The target was a leucine-rich repeat-containing protein from Ruminococcus albus.

Target sequence: MPSSLRELSAGAFANTSIKEIELPEGMTKIDDFAFAFSYQLEKVTLPDSIEEIDEGAFYSCPKLKEINVPEGLKKIRSNAFVKSGLSDEQKQAFFDKAEEVK

Starting antibody Fv, numbered sequentially along each chain: VH: QVQLVQSGAEVKKPGSSVKVSCKASGGSLKDLIISWVRQAPGQGLEWMGGILLLIGRTNYAQKFQGRVTITADESTSTAYMELSSLRSEDTAVYYCARGYEDDDSEDSPYPGALDIWGQGTTVTVSS VL: QSALTQPASVSASPGQSITISCTGTSSDILRQNYISWYQQHPGKAPKLLIFDVSKRASGVSHRFSGSKSGNTASLTISGLQAEDEADYYCSSQLLFRSVVFGTGTKVTVL

Predicted structure:
Amino acid sequence: MPSSLRELSAGAFANTSIKEIELPEGMTKIDDFAFAFSYQLEKVTLPDSIEEIDEGAFYSCPKLKEINVPEGLKKIRSNAFVKSGLSDEQKQAFFDKAEEVK
Amino acid sequence: QVQLVQSGAEVKKPGSSVKVSCKASGGSLKDLIISWVRQAPGQGLEWMGGILLLIGRTNYAQKFQGRVTITADESTSTAYMELSSLRSEDTAVYYCARGYEDDDSEDSPYPGALDIWGQGTTVTVSS
Amino acid sequence: QSALTQPASVSASPGQSITISCTGTSSDILRQNYISWYQQHPGKAPKLLIFDVSKRASGVSHRFSGSKSGNTASLTISGLQAEDEADYYCSSQLLFRSVVFGTGTKVTVL
């Protein structure tokens, strides 16, 4: 796997019409704003290899309601899900799992 | 509906700082992405930086890193751009502009597209 | 971060069509769908014409169209009119990280 596929670049899926995506195993980081403004995004499946979810990674994803908490999660920014469709309970599950919330 | 109204013209000495304000009316600043763009006399547009207000994220063009600070005051619906260590080459018209977000529309502009511009603030740096 | 390259000026007679090029690197243009065009009349703030390569902003005449091919984005103005005499700028942007404008093109209607 190319090293660029281990981290999802900033804005890589911003403002797309993708409704559902499963990220490949081995990916470790979702970079800042990677999915920002993905107005159609409803479901994301994260591999357990994800260790970091960065600033605004899912900013303004209003239809996003289904996402799993990766077992390997270490770091997450508190603003990763601002204006997402996730409930407060769902967001808290990520924050409870992470070793560090910034 | 949203209007961006900027502070008035300024005359500054080399080495000083200038702080330009940009007040949003007819809407909340909190959902806006504000960019600052300058234009020296007879020259093109140059992006200086921007702020996504709801989460406080700022970004600056590399040329201005360390000299520019972009802030906002949500209570007054006002964004600010401060440029320090002014030189004569900083003489320009300074614009604020919004990147609009509409999370209910499939065809809304990408938030970085600047669809509403302030009137511009002329800053003159002279010795 | 270098400015995108545009021709300094383009001129044509009323009713003709012109095309303004905007050339950058593959990371600026080829790989980006966030390309916009702005019109600026003398003494005025810029006005958004085209966003996302080819989408017209609200209220913008169908005489304006945008496209890209390879490392070049293009703005075409068909049926040129006197009020089209202005400066035109392209931009390319990476979400919240950087925005690059083109060098600008003065359009003169003969």

All structures and binding changes described here were predicted by computation, not measured.

## Mutant 1

Heavy-chain E101->N was computed to be neutral, and the parent sequence was kept. In CDR-H3, E101 had packed against target F37, hydrogen-bonded to S60 and formed a salt bridge with K83. The shorter, uncharged asparagine held no steady contact, so these interactions seemed dispensable in this background.

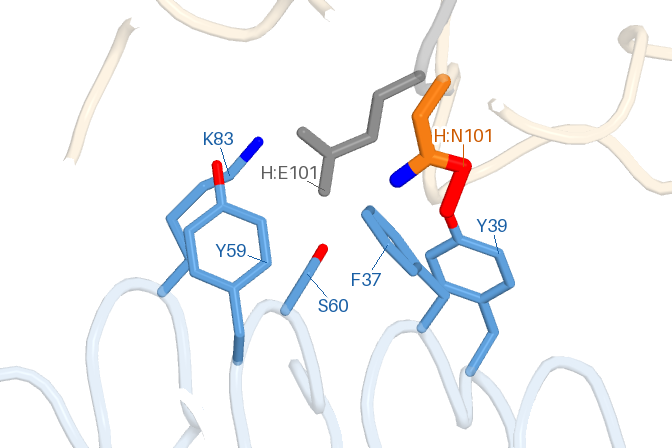
Heavy-chain E101->N near target F37, S60 and K83, with the old side chain gray, the new one orange and target residues blue. Dashes in these pictures mark polar contacts in a single prediction; only those that persist from model to model count as bonds in the text.

## Mutant 2

The computed effect of heavy-chain S108->T was negligible, so the parent sequence stayed. Neither side chain at this CDR-H3 position engaged the target steadily, which probably left the added methyl group little to do.

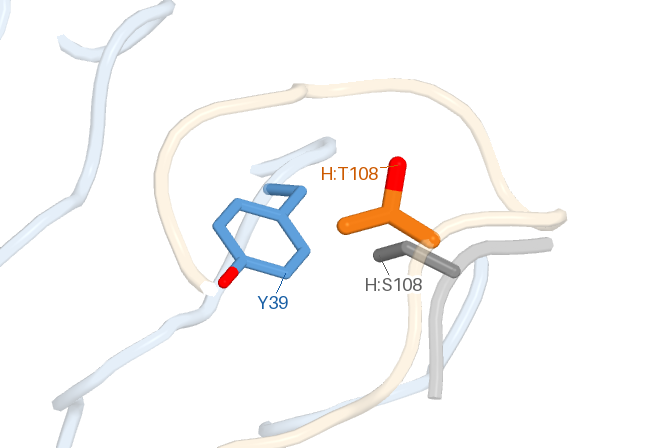
Heavy-chain S108->T near target Y39.

## Mutant 3

Heavy-chain R57->W/D103->Y with light-chain F96->Y was computed to be unfavorable and was dropped. Heavy-chain R57 had paired with target D32 and E55 and lain against F33. Light-chain F96 had also met F33, while heavy-chain D103 only grazed S60 and K83. The mutant could not be placed reliably on the target. Removing a positive charge beside two acids was a plausible cause, but no mutation was isolated.

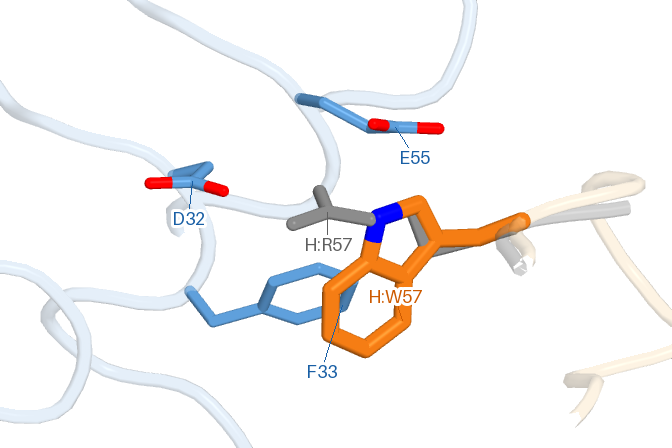
Heavy-chain R57->W, with the mutant overlaid on the parent's pose, near target D32, F33 and E55.

## Mutant 4

Heavy-chain L52->I/D102->Y/Y110->Q was computed to be favorable and became the parent sequence. In CDR-H2, I52 kept the leucine's contacts with target F33 and Y59. In CDR-H3, D102 had hardly reached target Y39, whereas tyrosine packed against both Y39 and P62. Position 110 traded packing on target N15 for a hydrogen bond to the F37 backbone.

Heavy-chain I33 and S108 also gained contacts with target F37 and Y39, respectively, though contacts with Y59, N79 and S60 were lost elsewhere. Broader aromatic packing and the backbone bond may both have helped, but their contributions could not be separated.

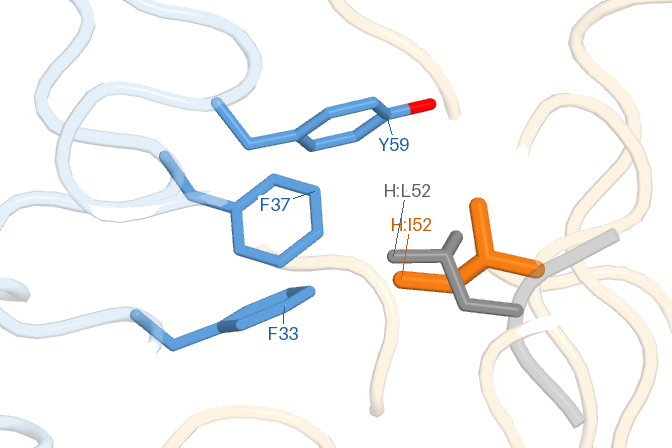
Heavy-chain L52->I beside target F33, F37 and Y59.

## Mutant 5

Heavy-chain I55->F came out unfavorable in the computation and was not kept. The CDR-H2 isoleucine had rested on target F33, Y59 and V82. Phenylalanine added E55, G56 and N79 but left V82, and the binder shifted. The light chain gained contacts, while heavy-chain R57 lost its salt bridge to target E55, L54 left K83, and S108 left Y39. In this parent, accommodating the ring apparently cost more than it returned.

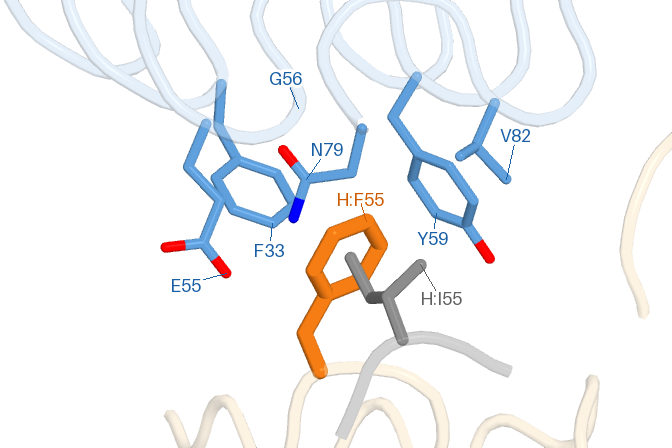
Heavy-chain I55->F among target F33, E55, G56, Y59, N79 and V82.

## Mutant 6

On the current parent sequence, heavy-chain E101->N was computed to be unfavorable and was discarded. The salt bridge to target K83 disappeared, as did packing between heavy-chain S108 and target Y39, although light-chain F96 gained F33 and F37. Losing the same bridge had been harmless in mutant 1, so any value it had seemed to depend on its surroundings.

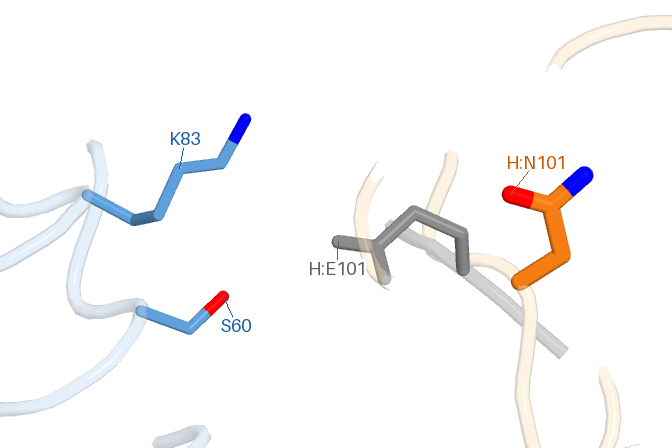
Heavy-chain E101->N near target S60 and K83.

## Mutant 7

An unfavorable change was computed for heavy-chain I55->L, leaving the parent sequence in place. Leucine retained target F33, Y59 and V82 and added N79, and light-chain F96 gained F33 and F37. Heavy-chain S108 again lost target Y39, but the contacts did not clearly explain the result.

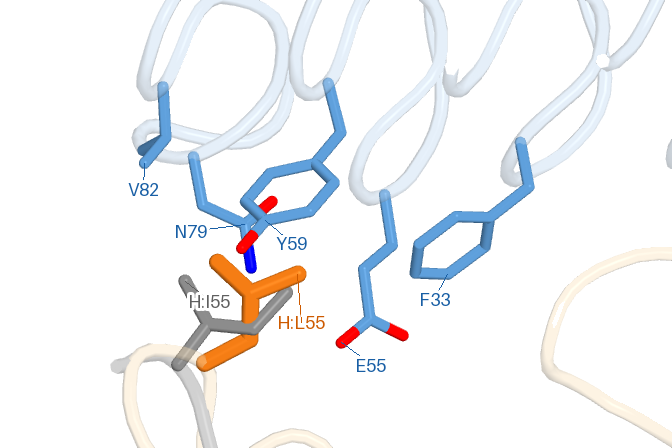
Heavy-chain I55->L among target F33, E55, Y59, N79 and V82.

## Mutant 8

Heavy-chain I55->F/E101->N with light-chain F96->L was computed to be strongly unfavorable and was rejected. Heavy-chain F55 repeated the gains and losses it had shown against the target in mutant 5, and N101 only brushed target K83. Light-chain L96 packed against target A14, F33 and F37, where phenylalanine had merely skimmed F37. Both heavy-chain mutations had already been unfavorable alone in this parent, so the leucine's own effect remained unknown.

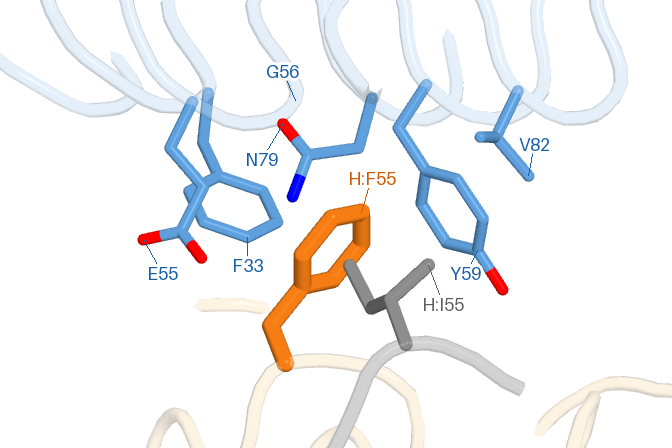
Heavy-chain I55->F among target F33, E55, G56, Y59, N79 and V82.

## Mutant 9

The parent sequence was retained after heavy-chain I33->P was computed to be unfavorable. The CDR-H1 isoleucine had packed against target F37, which proline scarcely reached. Heavy-chain Y102 and S108 also lost target P62 and Y39, respectively, despite new contacts with Y59 and N79 elsewhere. Proline's short reach and constrained backbone probably suited this site poorly.

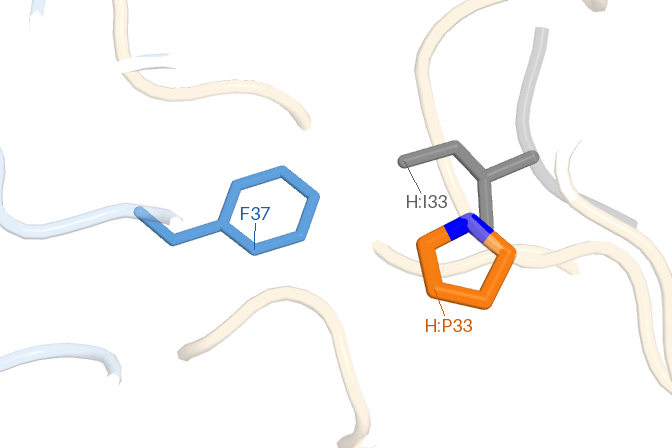
Heavy-chain I33->P beside target F37.

## Mutant 10

Light-chain R97->I was computed to be favorable and was carried forward. The CDR-L3 arginine had touched target A10 and formed a salt bridge with D32, whereas isoleucine packed against F37. Neighboring light-chain F96 gained target F33 and a backbone hydrogen bond to N15, and heavy-chain Q110 gained Y39. Heavy-chain I52 left target F33, and light-chain L95 left A14. Nonpolar packing around target F37 appeared to be worth more than the charge pair, which may have been weakened by water.

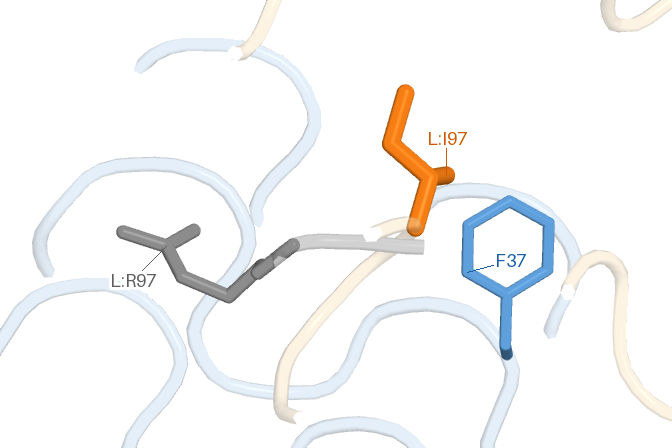
Light-chain R97->I beside target F37, with the old binder overlaid on the new pose.

## Mutant 11

Heavy-chain I55->F was now computed to be favorable and joined the parent sequence. The ring kept target F33, Y59 and, this time, V82, while adding E55, G56 and N79. Light-chain F96 gained target A14, although heavy-chain L54 lost V82 and K83, and R57 lost its bridge to E55. This mutant differed from mutant 5 only by light-chain R97->I, which may have let the binder sit so that the ring fitted better.

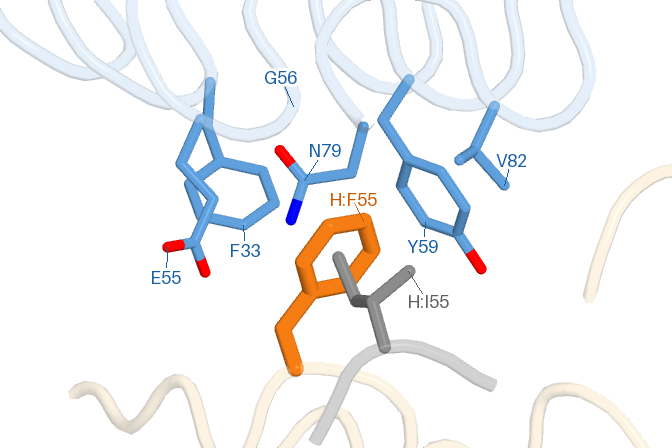
Heavy-chain I55->F among target F33, E55, G56, Y59, N79 and V82.

## Mutant 12

A strongly unfavorable effect was computed for heavy-chain S108->G, which was not adopted. Both residues made only marginal contact with target Y39. However, heavy-chain Q110 stopped packing against target N15, and light-chain Y34 lost its hydrogen bond to the N15 backbone. Since threonine had been tolerated earlier, glycine's flexibility may have unsettled CDR-H3.

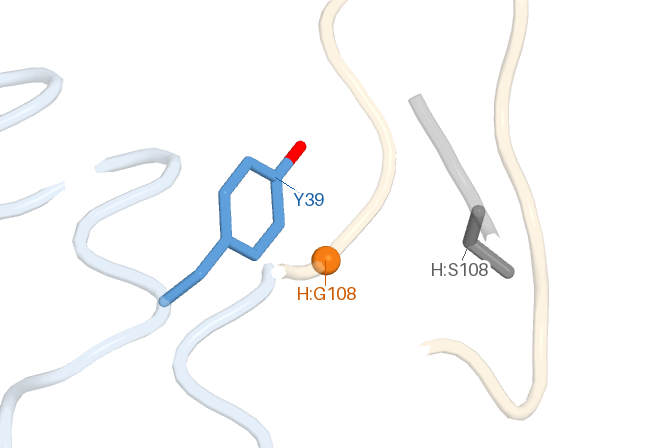
Heavy-chain S108->G near target Y39, with the old binder overlaid on the new pose.

## Mutant 13

Heavy-chain E101->I/Y102->H with light-chain L95->G was computed to be highly unfavorable, and the parent sequence stood. Heavy-chain position 101 had no steady contact before or after, and H102 kept target Y39 but lost P62. Light-chain L95 had covered target G11 and A14, whereas glycine only skirted A14 and N15. Heavy-chain Q110 also lost its hold on target N15 and the F37 backbone. Reduced packing probably contributed, though no single mutation could be blamed.

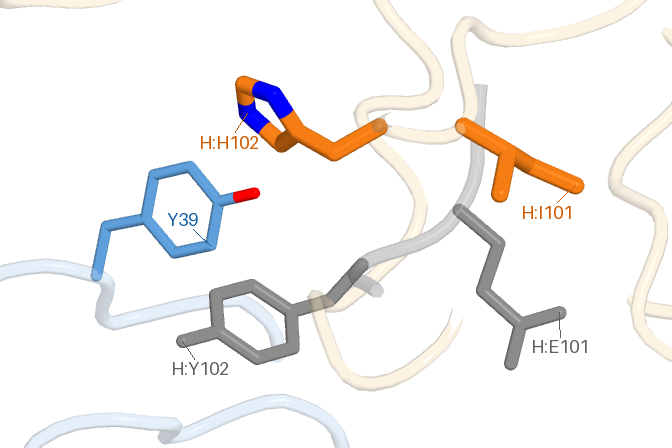
Heavy-chain E101->I/Y102->H near target Y39, with the old binder overlaid on the new pose.

## Mutant 14

Heavy-chain D31->L was computed to be strongly unfavorable and was set aside. Leucine still packed against target K83 but could not reproduce the CDR-H1 aspartate's salt bridge. With no other contact lost, the negative charge seemed to be what mattered.

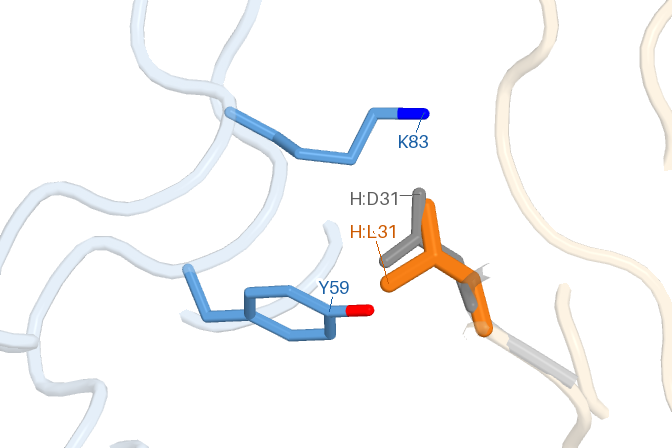
Heavy-chain D31->L near target Y59 and K83.

## Mutant 15

For heavy-chain F55->W, the computed change was sharply unfavorable, so phenylalanine stayed. Tryptophan touched the same target residues, but heavy-chain I52 lost target Y59. The bulkier ring may have crowded its neighbor away.

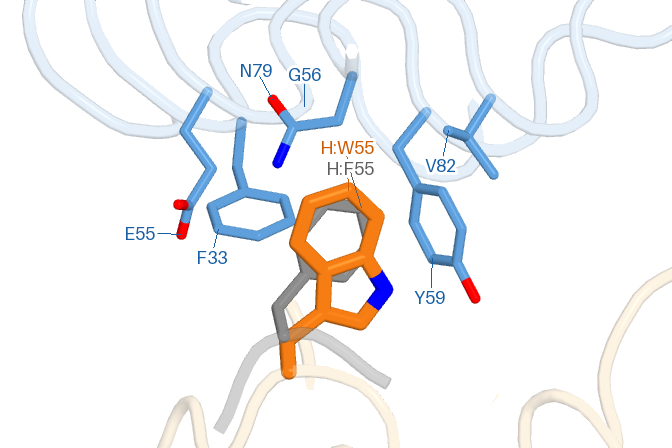
Heavy-chain F55->W among target F33, E55, G56, Y59, N79 and V82.

## Mutant 16

Heavy-chain I52->S was computed to be very unfavorable and was dropped. Isoleucine had packed against target F37 and Y59, and the serine mutant had no dependable binding orientation. A small polar side chain probably could not fill the space beside these rings as leucine and isoleucine had.

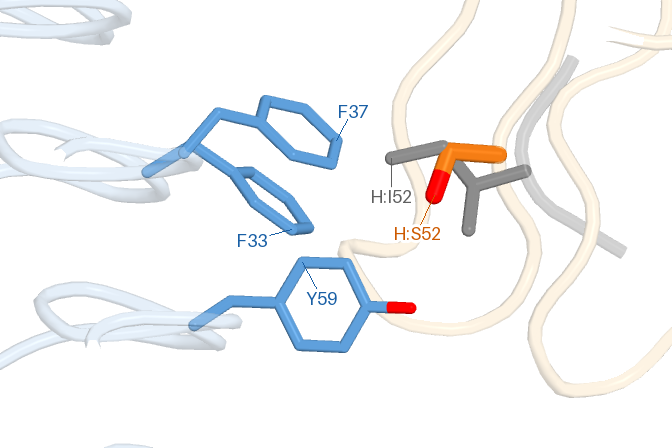
Heavy-chain I52->S, with the mutant overlaid on the parent's pose, near target F33, F37 and Y59.

## Mutant 17

The computation rated heavy-chain F55->Q strongly unfavorable, and the parent sequence was unchanged. Glutamine kept target Y59 and hydrogen-bonded to N79 but gave up F33, E55, G56 and V82. Light-chain F96 also lost target A14. The polar bond apparently could not replace the ring's broad packing.

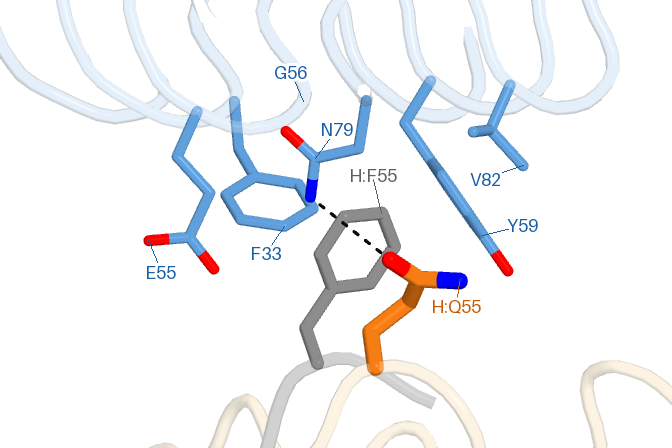
Heavy-chain F55->Q among target F33, E55, G56, Y59, N79 and V82.

## Best design and what the predictions favored

Mutant 11 was the best design, combining heavy-chain L52->I/I55->F/D102->Y/Y110->Q with light-chain R97->I. It was computed to be far more favorable than the start, with a confidently modelled interface.

Its sequence: VH: QVQLVQSGAEVKKPGSSVKVSCKASGGSLKDLIISWVRQAPGQGLEWMGGIILLFGRTNYAQKFQGRVTITADESTSTAYMELSSLRSEDTAVYYCARGYEYDDSEDSPQPGALDIWGQGTTVTVSS VL: QSALTQPASVSASPGQSITISCTGTSSDILRQNYISWYQQHPGKAPKLLIFDVSKRASGVSHRFSGSKSGNTASLTISGLQAEDEADYYCSSQLLFISVVFGTGTKVTVL

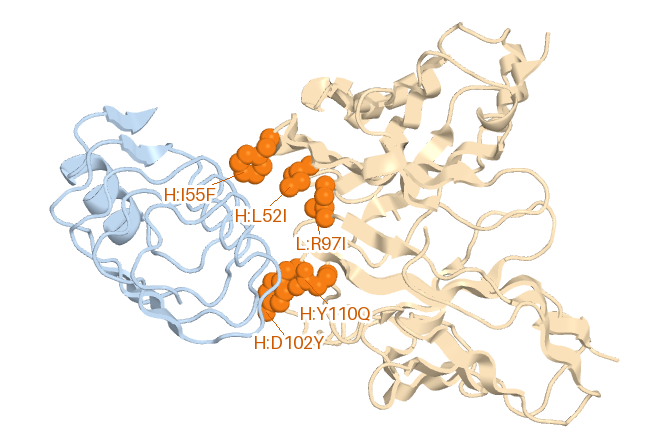
The final complex, with the target pale blue, the binder pale orange and side chains that differ from the start as orange spheres.

The predictions favored nonpolar coverage of target F33, F37 and Y59. Heavy-chain I33, I52 and P111 and light-chain F96 and I97 surrounded F37, while light-chain L95 covered G11 and A14. Heavy-chain position 55 did best with phenylalanine spanning target F33, Y59 and V82, but only once light-chain I97 was present.

Around that core, the favored design placed an acid at heavy-chain 31 for target K83 and kept arginine at heavy-chain 57 for D32. Heavy-chain Y102 packed against target Y39 and P62, and heavy-chain Q110 and light-chain Y34 supplied hydrogen bonds around N15, although these residues were never tested singly.

In the heavy chain, the predictions argued against losing the charge at 31, proline at 33, serine at 52, tryptophan or glutamine at 55, and glycine at 108. They also cautioned against judging a mutation by added contacts alone, or assuming that its effect would carry over to a different parent sequence.